The target is a bacterial Fic family protein.

Target sequence: MALDATVNFNSPLTHERLFGWHNCLFPTGWSGPTKIDVARYRSGDMKVISGMFGREKVHYVAPAPERIDKEMNRFLDWFNSDVHNGYVKSAIAHLWFVCIHPFDDGSGRIGRAIADMALSQAEDSKMRFFSISHQINKDKKQYYDILEKTQKGDCEITKWIIWYLDCLLRSVEQSDETLSKVLNKAIF

Starting binder: QYEVTRNLNPDNGPRSVRVRGRDRTVDVRIVKVIYEDGDANAPRILFSFSLYIRDDGDDEARPIDDASPTYRTREDAADAGERAARRVLAQ

Predicted complex (target, then binder):
């Protein structure tokens, strides 16, 4: 999945390509003890929560399943357009895909792969030492807080974009530190 | 007294329950709940329900404000949702 997104970043993103990625995440058709719809968009309603059991916080409610095909068509048309390429595209694509939440499980992971694909397009390179997916996981509390506020309309999309670009900067800084440690070790 | 229809998916269990009353219908939609960053003992995937009511002659159903708990299976959520729908229709 992540390798396909970064190596084949110039090929169109399609429903079939996303289904293939989803199949790779869930080759058995199970997410732990739960059977899921695999290699197709979800057929049921969905919401995302966090927090302590019994004191949960609802982050967002995903679109009804009958709306997913239309929403995904609009997203893919936009993503594959030649209008913009750049780091802002990565931020918008991630937010938009996660808001649709089209899969029965794994939409967060696929949304991060889409973000990485857009970054590869922005840098015109299949080789990177940094990963926005890794950095989002490190900062996941902040991520869910800003994502929720943006989806509810409590903050402007501009604040999401600024946070996302700062997260990307932190991922670049972490990559430089890792590379420096490897080079220092190789000298000694 | 109430007619109950379940929309079943053989692979994933019930997706919705329709409870038909005298002059109104309540649709119960089963909602998958993804539990991100839960404690180590909490299940990652749970189920709840949402209620929608349609009066006879109306083209659209409307949501009912409910505080659905979470359940471990679609079946448990469907059973609880049906009970909630019956309570709404009894009012």
């Amino acid at each position: 999945m992540a390798l396909d997104a970064t190596v084949n970043f110039n090929s169109p993103l399609t429903h079939e390509r996303l289904f293939g990625w989803h199949n790779c995440l869930f080759p058995t058709g199970w997410s732990g003890p739960t059977k899921i719809d695999v290699a197709r968009y979800r057929s049921g309603d969905m919401k995302v929560i966090s927090g302590m059991f019994g004191r949960e916080k609802v982050h967002y409610v995903a679109p009804a399943p009958e709306r997913i095909d239309k929403e995904m068509n609009r997203f893919l048309d936009w993503f594959n357009s030649d209008v913009h390429n750049g780091y802002v595209k990565s931020a918008i694509a991630h937010l938009w895909f996660v808001c649709i939440h089209p899969f029965d499980d794994g939409s967060g992971r696929i949304g991060r792969a889409i973000a990485d694909m857009a970054l590869s397009q922005a840098e015109d390179s299949k080789m990177r030492f940094f990963s926005i997916s890794h950095q989002i996981n490190k900062d996941k509390k902040q991520y869910y807080d800003i994502l929720e506020k943006t989806q509810k309309g409590d903050c402007e999309i501009t604040k999401w974009i600024i946070w996302y670009l700062d997260c990307l900067l932190r991922s670049v800084e972490q990559s430089d530190e890792t590379l420096s440690k490897v080079l220092n070790k190789a000298i000694f | 007294q109430y007619e109950v229809t379940r929309n079943l998916n053989p692979d994933n269990g019930p997706r919705s329950v329709r409870v038909r009353g005298r002059d109104r219908t309540v649709d119960v939609r089963i909602v998958k709940v993804i539990y991100e960053d839960g404690d180590a003992n909490a299940p990652r995937i749970l189920f709840s329900f949402s209620l929608y009511i349609r009066d006879d002659g109306d083209d659209e159903a409307r949501p009912i404000d409910d505080a659905s708990p979470t359940y471990r299976t679609r079946e448990d959520a469907a059973d609880a949702g049906e009970r909630a729908a019956r309570r709404v229709l009894a009012q």

Every structure and binding effect described here is a computational prediction rather than a measurement.

The first step applies p.Arg29Tyr to the starting design. Binder Arg29, on the third strand, forms salt bridges with target Asp45 and Glu66. The variant ranks far lower. Tyr29 finds no lasting partner, and binder Arg15 stops resting against target Ser43. A neutral ring probably cannot replace a positive charge between acidic side chains. The starting design remains the current lead.

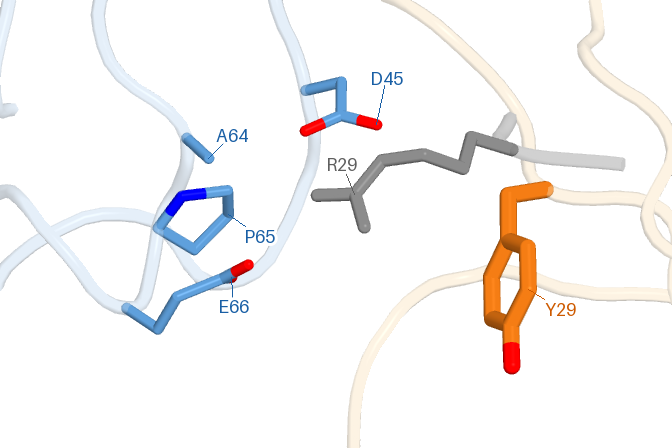
The site of p.Arg29Tyr with target Asp45, Ala64, Pro65 and Glu66, showing the old side chain in gray, the new one in orange and target residues in blue. Only one of the repeated predictions is pictured each time, with dashes for its possible hydrogen bonds; a bond that most other predictions lack is treated as absent in the text.

Next comes p.Phe47Leu/p.Arg74Lys. Binder Phe47, on the fourth strand, has no persistent contact with the target, while Arg74, in the helix, only grazes target Asp104. The calculation strongly disfavors the pair, and it is dropped. The binder can no longer be placed on the target with confidence. Such sparse original contacts do not explain the result; an effect on the binder's own fold is possible, from either mutation.

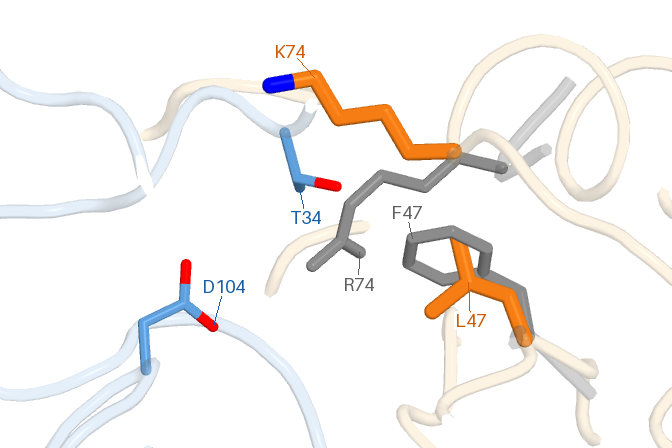
The sites of p.Phe47Leu/p.Arg74Lys, with target Thr34 and Asp104.

The step p.Arg29Glu/p.Arg44Ala changes the arginine that bridges target Asp45 and Glu66, along with a loop arginine that has no regular partner in the starting design. Predicted affinity is much lower, so both arginines stay. No reliable bound arrangement emerges. Glu29 would bring a negative charge to an acidic patch, which fits the earlier suggestion that this site needs a positive one, although Ala44 may contribute too.

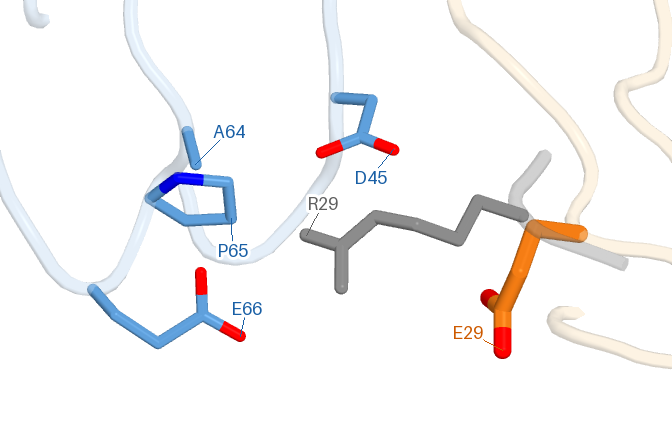
The site of p.Arg29Glu, with target Asp45, Ala64, Pro65 and Glu66.

In p.Leu46Ile/p.Phe47Asn, both mutations fall on the binder's fourth strand, at residues that do not consistently touch the target. This design ranks far below the current lead. Its position on the target is uncertain, and the contacts offer no explanation. Both variants that remove the aromatic ring at position 47 have fared badly, so the ring may support the binder's structure, but each carries a second mutation.

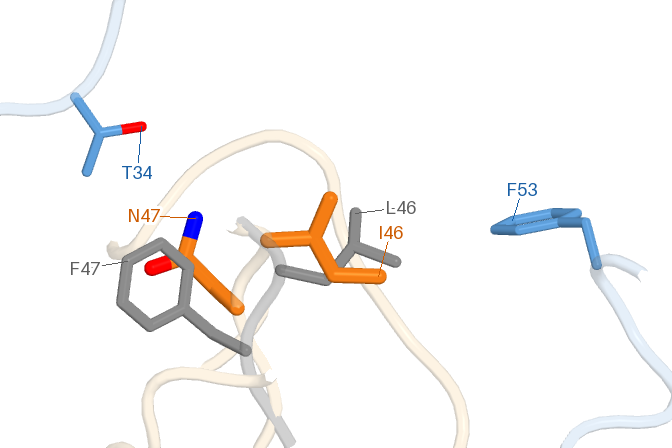
The sites of p.Leu46Ile/p.Phe47Asn, with target Thr34 and Phe53.

The mutation p.Arg15Tyr lies in the binder loop that follows the first strand. Arg15 forms a salt bridge with target Asp37, and both hydrogen-bonds to and leans against target Ser43. The change is predicted to boost binding, and this design becomes the current lead. Tyr15 hydrogen-bonds to target Asp37 and lies against Ser43 and Gly44. Nearby, binder Pro10 now meets target Asp37 and makes a backbone hydrogen bond to Ser43, while binder Asp11 pairs with target Arg40. Binder Asn12 gives up its hydrogen bond to target Asp37, and binder Val33 its contact with target Lys47. The flat ring probably fits well over the small serine and glycine, helping the whole loop to settle.

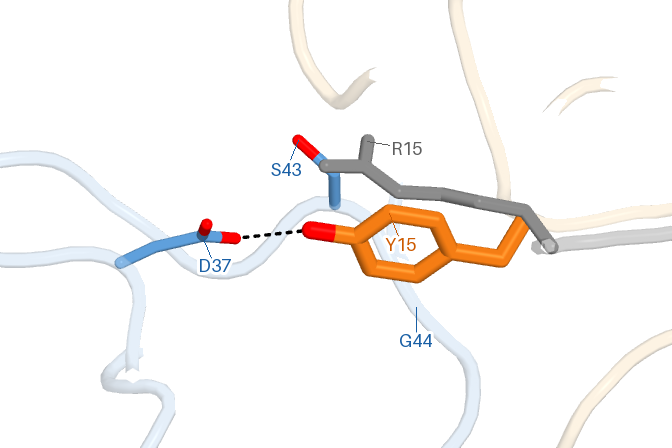
The site of p.Arg15Tyr, with target Asp37, Ser43 and Gly44.

The neighboring position is changed by p.Pro14Val. In the current lead, binder Pro14 sits against target Pro65 and Glu66 at the start of a helix. Predicted affinity falls sharply, and proline is retained. Val14 makes no lasting contact, Pro10 loses its hold on target Asp37 and Ser43, and Tyr15 loses its hydrogen bond to that aspartate. Binder Asn9 and Asn12 pick up hydrogen bonds, but Asp11 ends up near the like charge of target Asp37. Proline restricts the backbone, so it probably holds the loop in a shape that valine does not maintain.

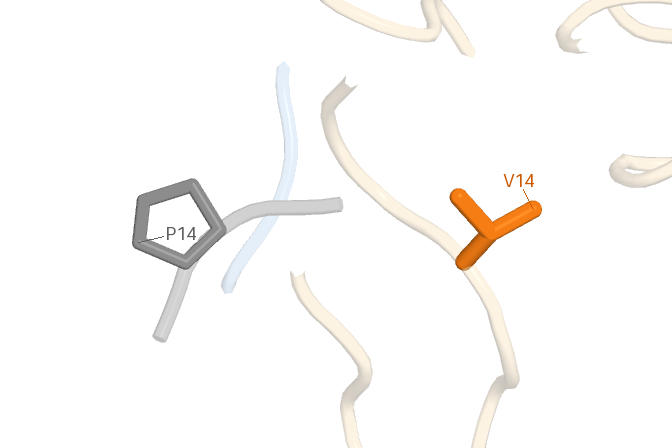
The site of p.Pro14Val, with the old binder superposed on the new pose and no target residue near enough to be drawn.

With p.Pro14Ser/p.Lys32Arg, the same proline changes together with a third-strand residue. Binder Lys32 pairs its backbone with target Asp45 and Lys47, lies along Met46 and Asp104, and engages Asp104 through both a salt bridge and a hydrogen bond to its backbone. The combination is heavily disfavored by the calculation and is not kept. Ser14 has no stable partner, and Pro10 and Asp11 lose contacts with target Asp37, Ser43 and Arg40, despite new ones from binder Asn12 and Tyr35. Arg32 preserves the lysine's interactions except for the hydrogen bond to the Asp104 backbone. The resemblance to the valine variant suggests a disturbed loop again, without clearing Arg32.

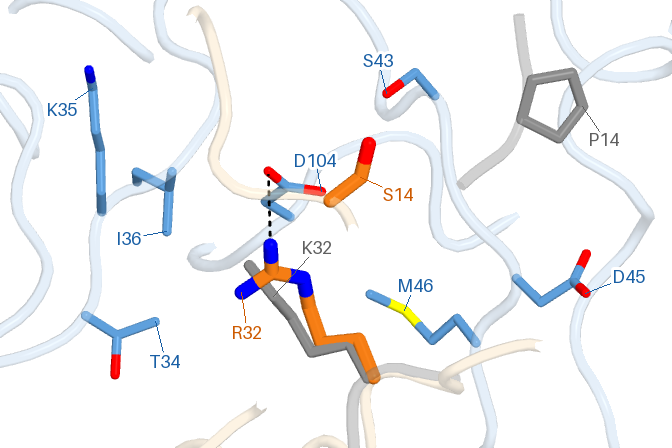
The sites of p.Pro14Ser/p.Lys32Arg, with target Thr34, Lys35, Ile36, Ser43, Asp45, Met46 and Asp104.

Further along the third strand is p.Ile34Val/p.Tyr35Asp. Binder Ile34 touches target Met46 and makes backbone hydrogen bonds with Lys47 and Ile49, while Tyr35 rests on target Ile49. These mutations are predicted to diminish binding greatly, leaving the current lead in place. Val34 and Asp35 keep the same partners, yet the distant Pro10 and Asp11 lose contacts with the target. Smaller side chains may cover the hydrophobic Met46 and Ile49 less well, and a carboxylate is a poor neighbor for isoleucine, but the contacts do not show which mutation matters more.

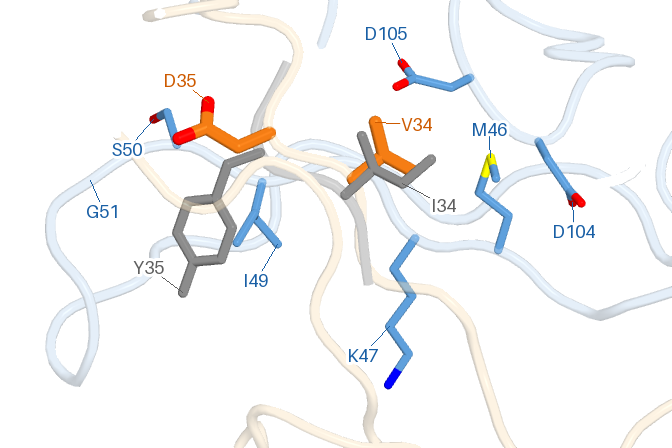
The sites of p.Ile34Val/p.Tyr35Asp, with target Met46, Lys47, Ile49, Ser50, Gly51, Asp104 and Asp105.

The following step is p.Val31Phe/p.Asp37Asn. Binder Val31 lies against target Asp45, Met46 and Lys47. Binder Asp37, in the loop after the third strand, touches target Lys140 and Tyr144 and forms a salt bridge with the lysine. The result ranks much lower and is set aside. Phe31 additionally reaches target Val61, while Asn37 keeps only Tyr144. New hydrogen bonds appear elsewhere, but Pro10 loses target Asp37 and Ser43, and Pro14 leaves target Pro65. The bulky ring may change how the binder sits, and the lost charge may add to the cost.

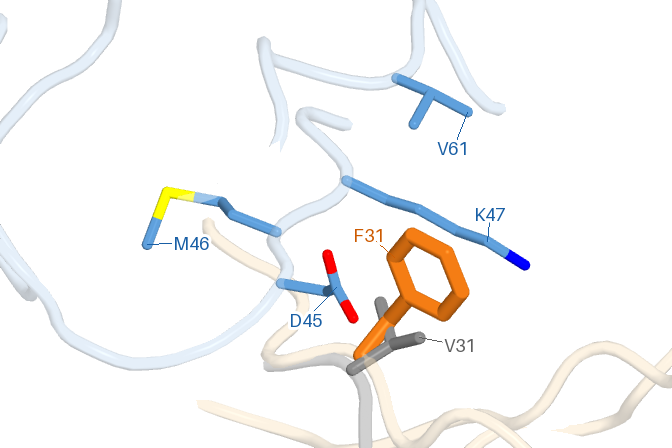
The site of p.Val31Phe, with target Asp45, Met46, Lys47 and Val61.

In p.Glu3Arg/p.Asp11Ser, binder Glu3 is a first-strand residue with no regular target contact, and Asp11 is the salt-bridge partner of target Arg40. Predicted affinity is lower, so neither mutation is carried forward. Arg3 and Ser11 both lack lasting contacts, and Pro14 comes away from target Pro65 and Glu66. Losing the charge pair with Arg40 is the simplest explanation, though this step does not isolate it.

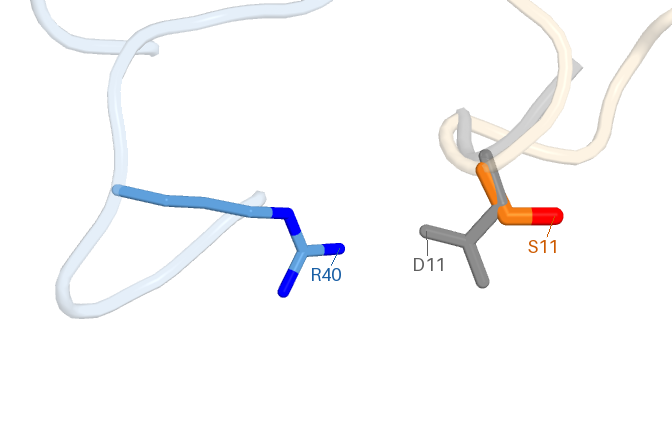
The site of p.Asp11Ser, with target Arg40.

The step p.Val33Glu/p.Phe47Tyr involves the third and fourth strands. In the current lead, binder Val33 touches target Ile49, and binder Phe47 rests against target Thr34. The calculation favors this pair, and it joins Tyr15 in the new current lead. Glu33 lies along target Lys47, while Tyr47 only brushes Thr34. Tyr15 gains a backbone hydrogen bond with target Ser43, and binder Arg44 a hydrogen bond to target Ser31. A glutamate plausibly suits the nearby lysine, although no salt bridge is seen, and tyrosine preserves the ring that leucine and asparagine lacked. The gain cannot be assigned to either mutation alone.

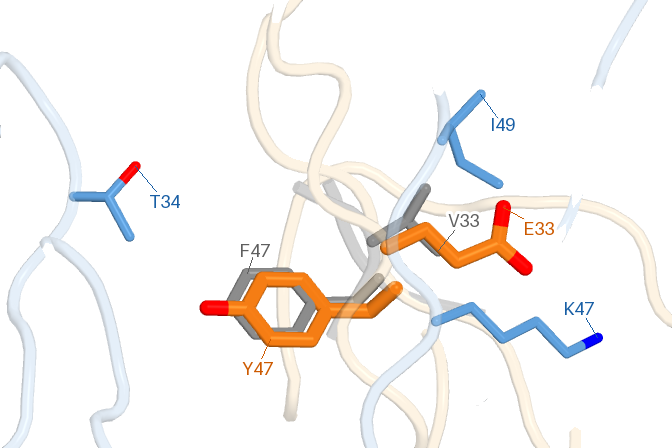
The sites of p.Val33Glu/p.Phe47Tyr, with target Thr34, Lys47 and Ile49.

The single mutation p.Asp11Asn removes the charge from the binder's partner for target Arg40 while keeping much the same shape. It ranks lower, and aspartate stays. Asn11 still reaches Arg40, but through a hydrogen bond in place of the salt bridge. Binder Arg44 also loses target Ser31 and Asp105, and binder Asp37 leaves target Tyr144. Together with the serine variant, this suggests that the negative charge itself matters at position 11.

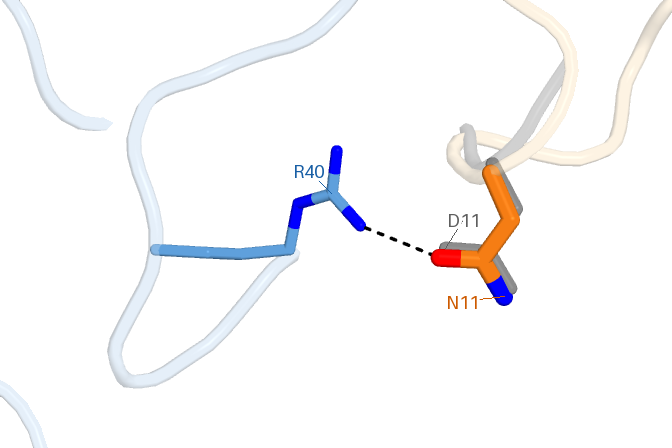
The site of p.Asp11Asn, with target Arg40.

The starting residue returns with p.Tyr15Arg. Binder Tyr15 hydrogen-bonds to target Asp37, pairs its backbone with Ser43 and covers Ser43 and Gly44. The reversal is predicted to diminish binding, so tyrosine is kept. Arg15 recovers its salt bridge with target Asp37 and its contacts with Ser43, but the binder shifts. Pro10 loses target Asp37, Arg40 and Ser43, while binder Asn9 gains hydrogen bonds to Asp37 and Ser43. Tyrosine is thus preferred in both backgrounds, probably because the fit of the whole loop outweighs the salt bridge.

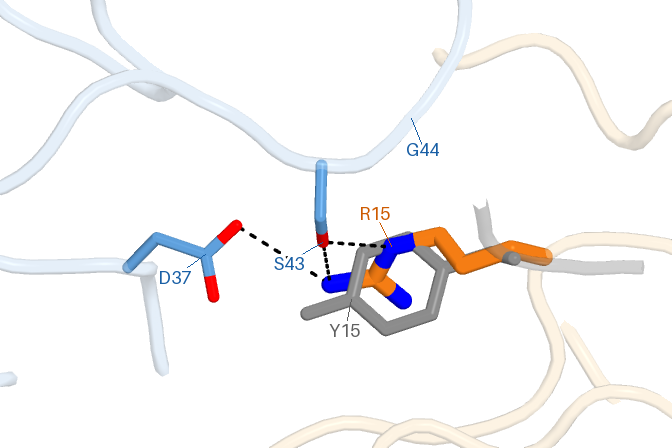
The site of p.Tyr15Arg, with target Asp37, Ser43 and Gly44.

Two mutations seen separately meet in p.Val31Phe/p.Lys32Arg. Binder Val31 contacts target Asp45, Met46 and Lys47, and Lys32 pairs with that same strand while holding target Asp104. Predicted affinity is far below that of the current lead, which stands. Phe31 keeps the valine's partners, and Arg32 again lacks the hydrogen bond to the Asp104 backbone. Pro10 loses contacts with target Asp37 and Arg40, and Pro14 with target Glu66. Larger side chains here may keep the strand and loop from seating together, though neither mutation has been tried alone.

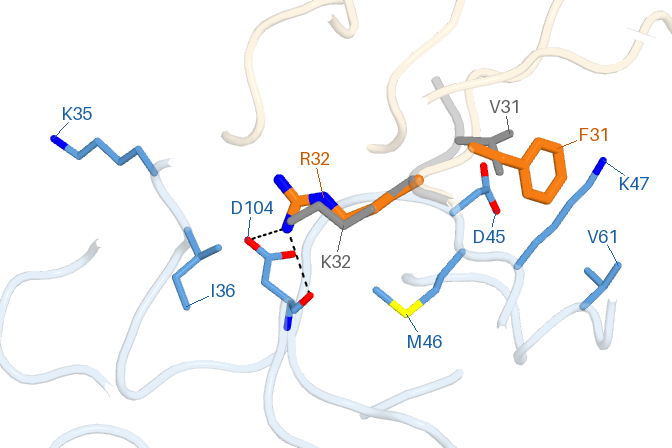
The sites of p.Val31Phe/p.Lys32Arg, with target Lys35, Ile36, Asp45, Met46, Lys47, Val61 and Asp104.

The pair p.Pro10Thr/p.Asp37Phe alters two binder loops. Pro10 rests against target Asp37 and Arg40 and makes backbone hydrogen bonds to Arg40 and Ser43, while binder Asp37 touches target Tyr144. The calculation disfavors the variant, and it is not adopted. Thr10 only skims target Ser43, and Phe37 turns to target Met52. Binder Glu36 gains contact with target Ile49 and Ser50, but Arg29 no longer lies against target Asp45 and Arg44 loses target Ser31. The new hydrophobic contact probably fails to repay the loss of the loop's anchoring.

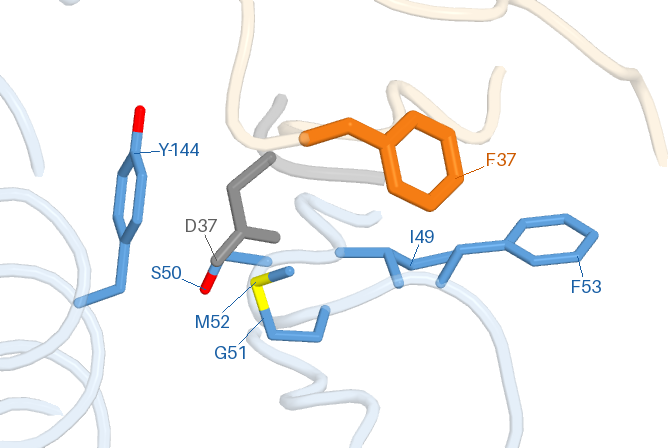
The site of p.Asp37Phe, with target Ile49, Ser50, Gly51, Met52, Phe53 and Tyr144.

The best design overall carries p.Arg15Tyr/p.Val33Glu/p.Phe47Tyr. It ranks far higher than the starting design, and its interface is predicted with confidence.

Final binder: QYEVTRNLNPDNGPYSVRVRGRDRTVDVRIVKEIYEDGDANAPRILYSFSLYIRDDGDDEARPIDDASPTYRTREDAADAGERAARRVLAQ

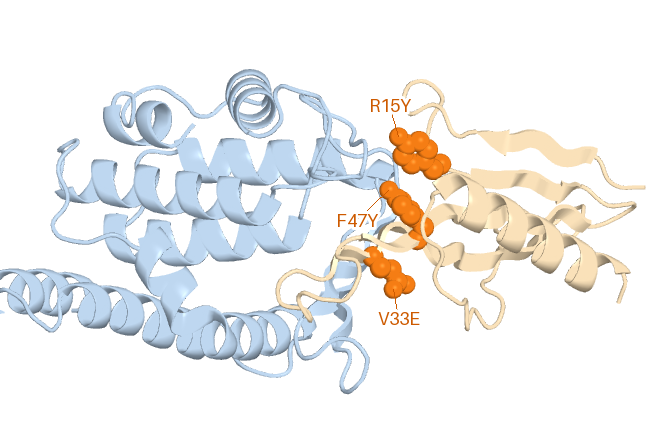
The whole final complex, with the target in pale blue, the binder in pale orange and the side chains that differ from the start as orange spheres.

Against this target, the predictions favor a binder that pairs its backbone with the target strand from Asp45 to Ile49, here through binder Lys32, Ile34 and Glu36. Along that strand they favor a compact Val31, Lys32 reaching target Asp104, and substantial hydrophobic side chains at 34 and 35 over target Met46 and Ile49, although these preferences come from paired mutations. Position 29 appears to need a positive charge for target Asp45 and Glu66. Glu33 beside target Lys47 and an aromatic Tyr47 near target Thr34 are favored as a pair. In the final model, binder Arg44 also holds target Ser31 and Asp105, and binder Glu36 and Asp37 meet target Tyr144.

The predictions also favor a firmly shaped binder loop, with Pro10 at target Asp37, Arg40 and Ser43, a negative Asp11 for Arg40, Pro14 against Pro65 and Glu66, and Tyr15 over Ser43 and Gly44. They argue against replacing those prolines, removing the charge at 11 or 29, enlarging 31 and 32, or giving up the ring at 47. Many lower-ranked variants keep their local contacts while this loop loosens, so a new contact is most promising when the loop and strand both stay seated.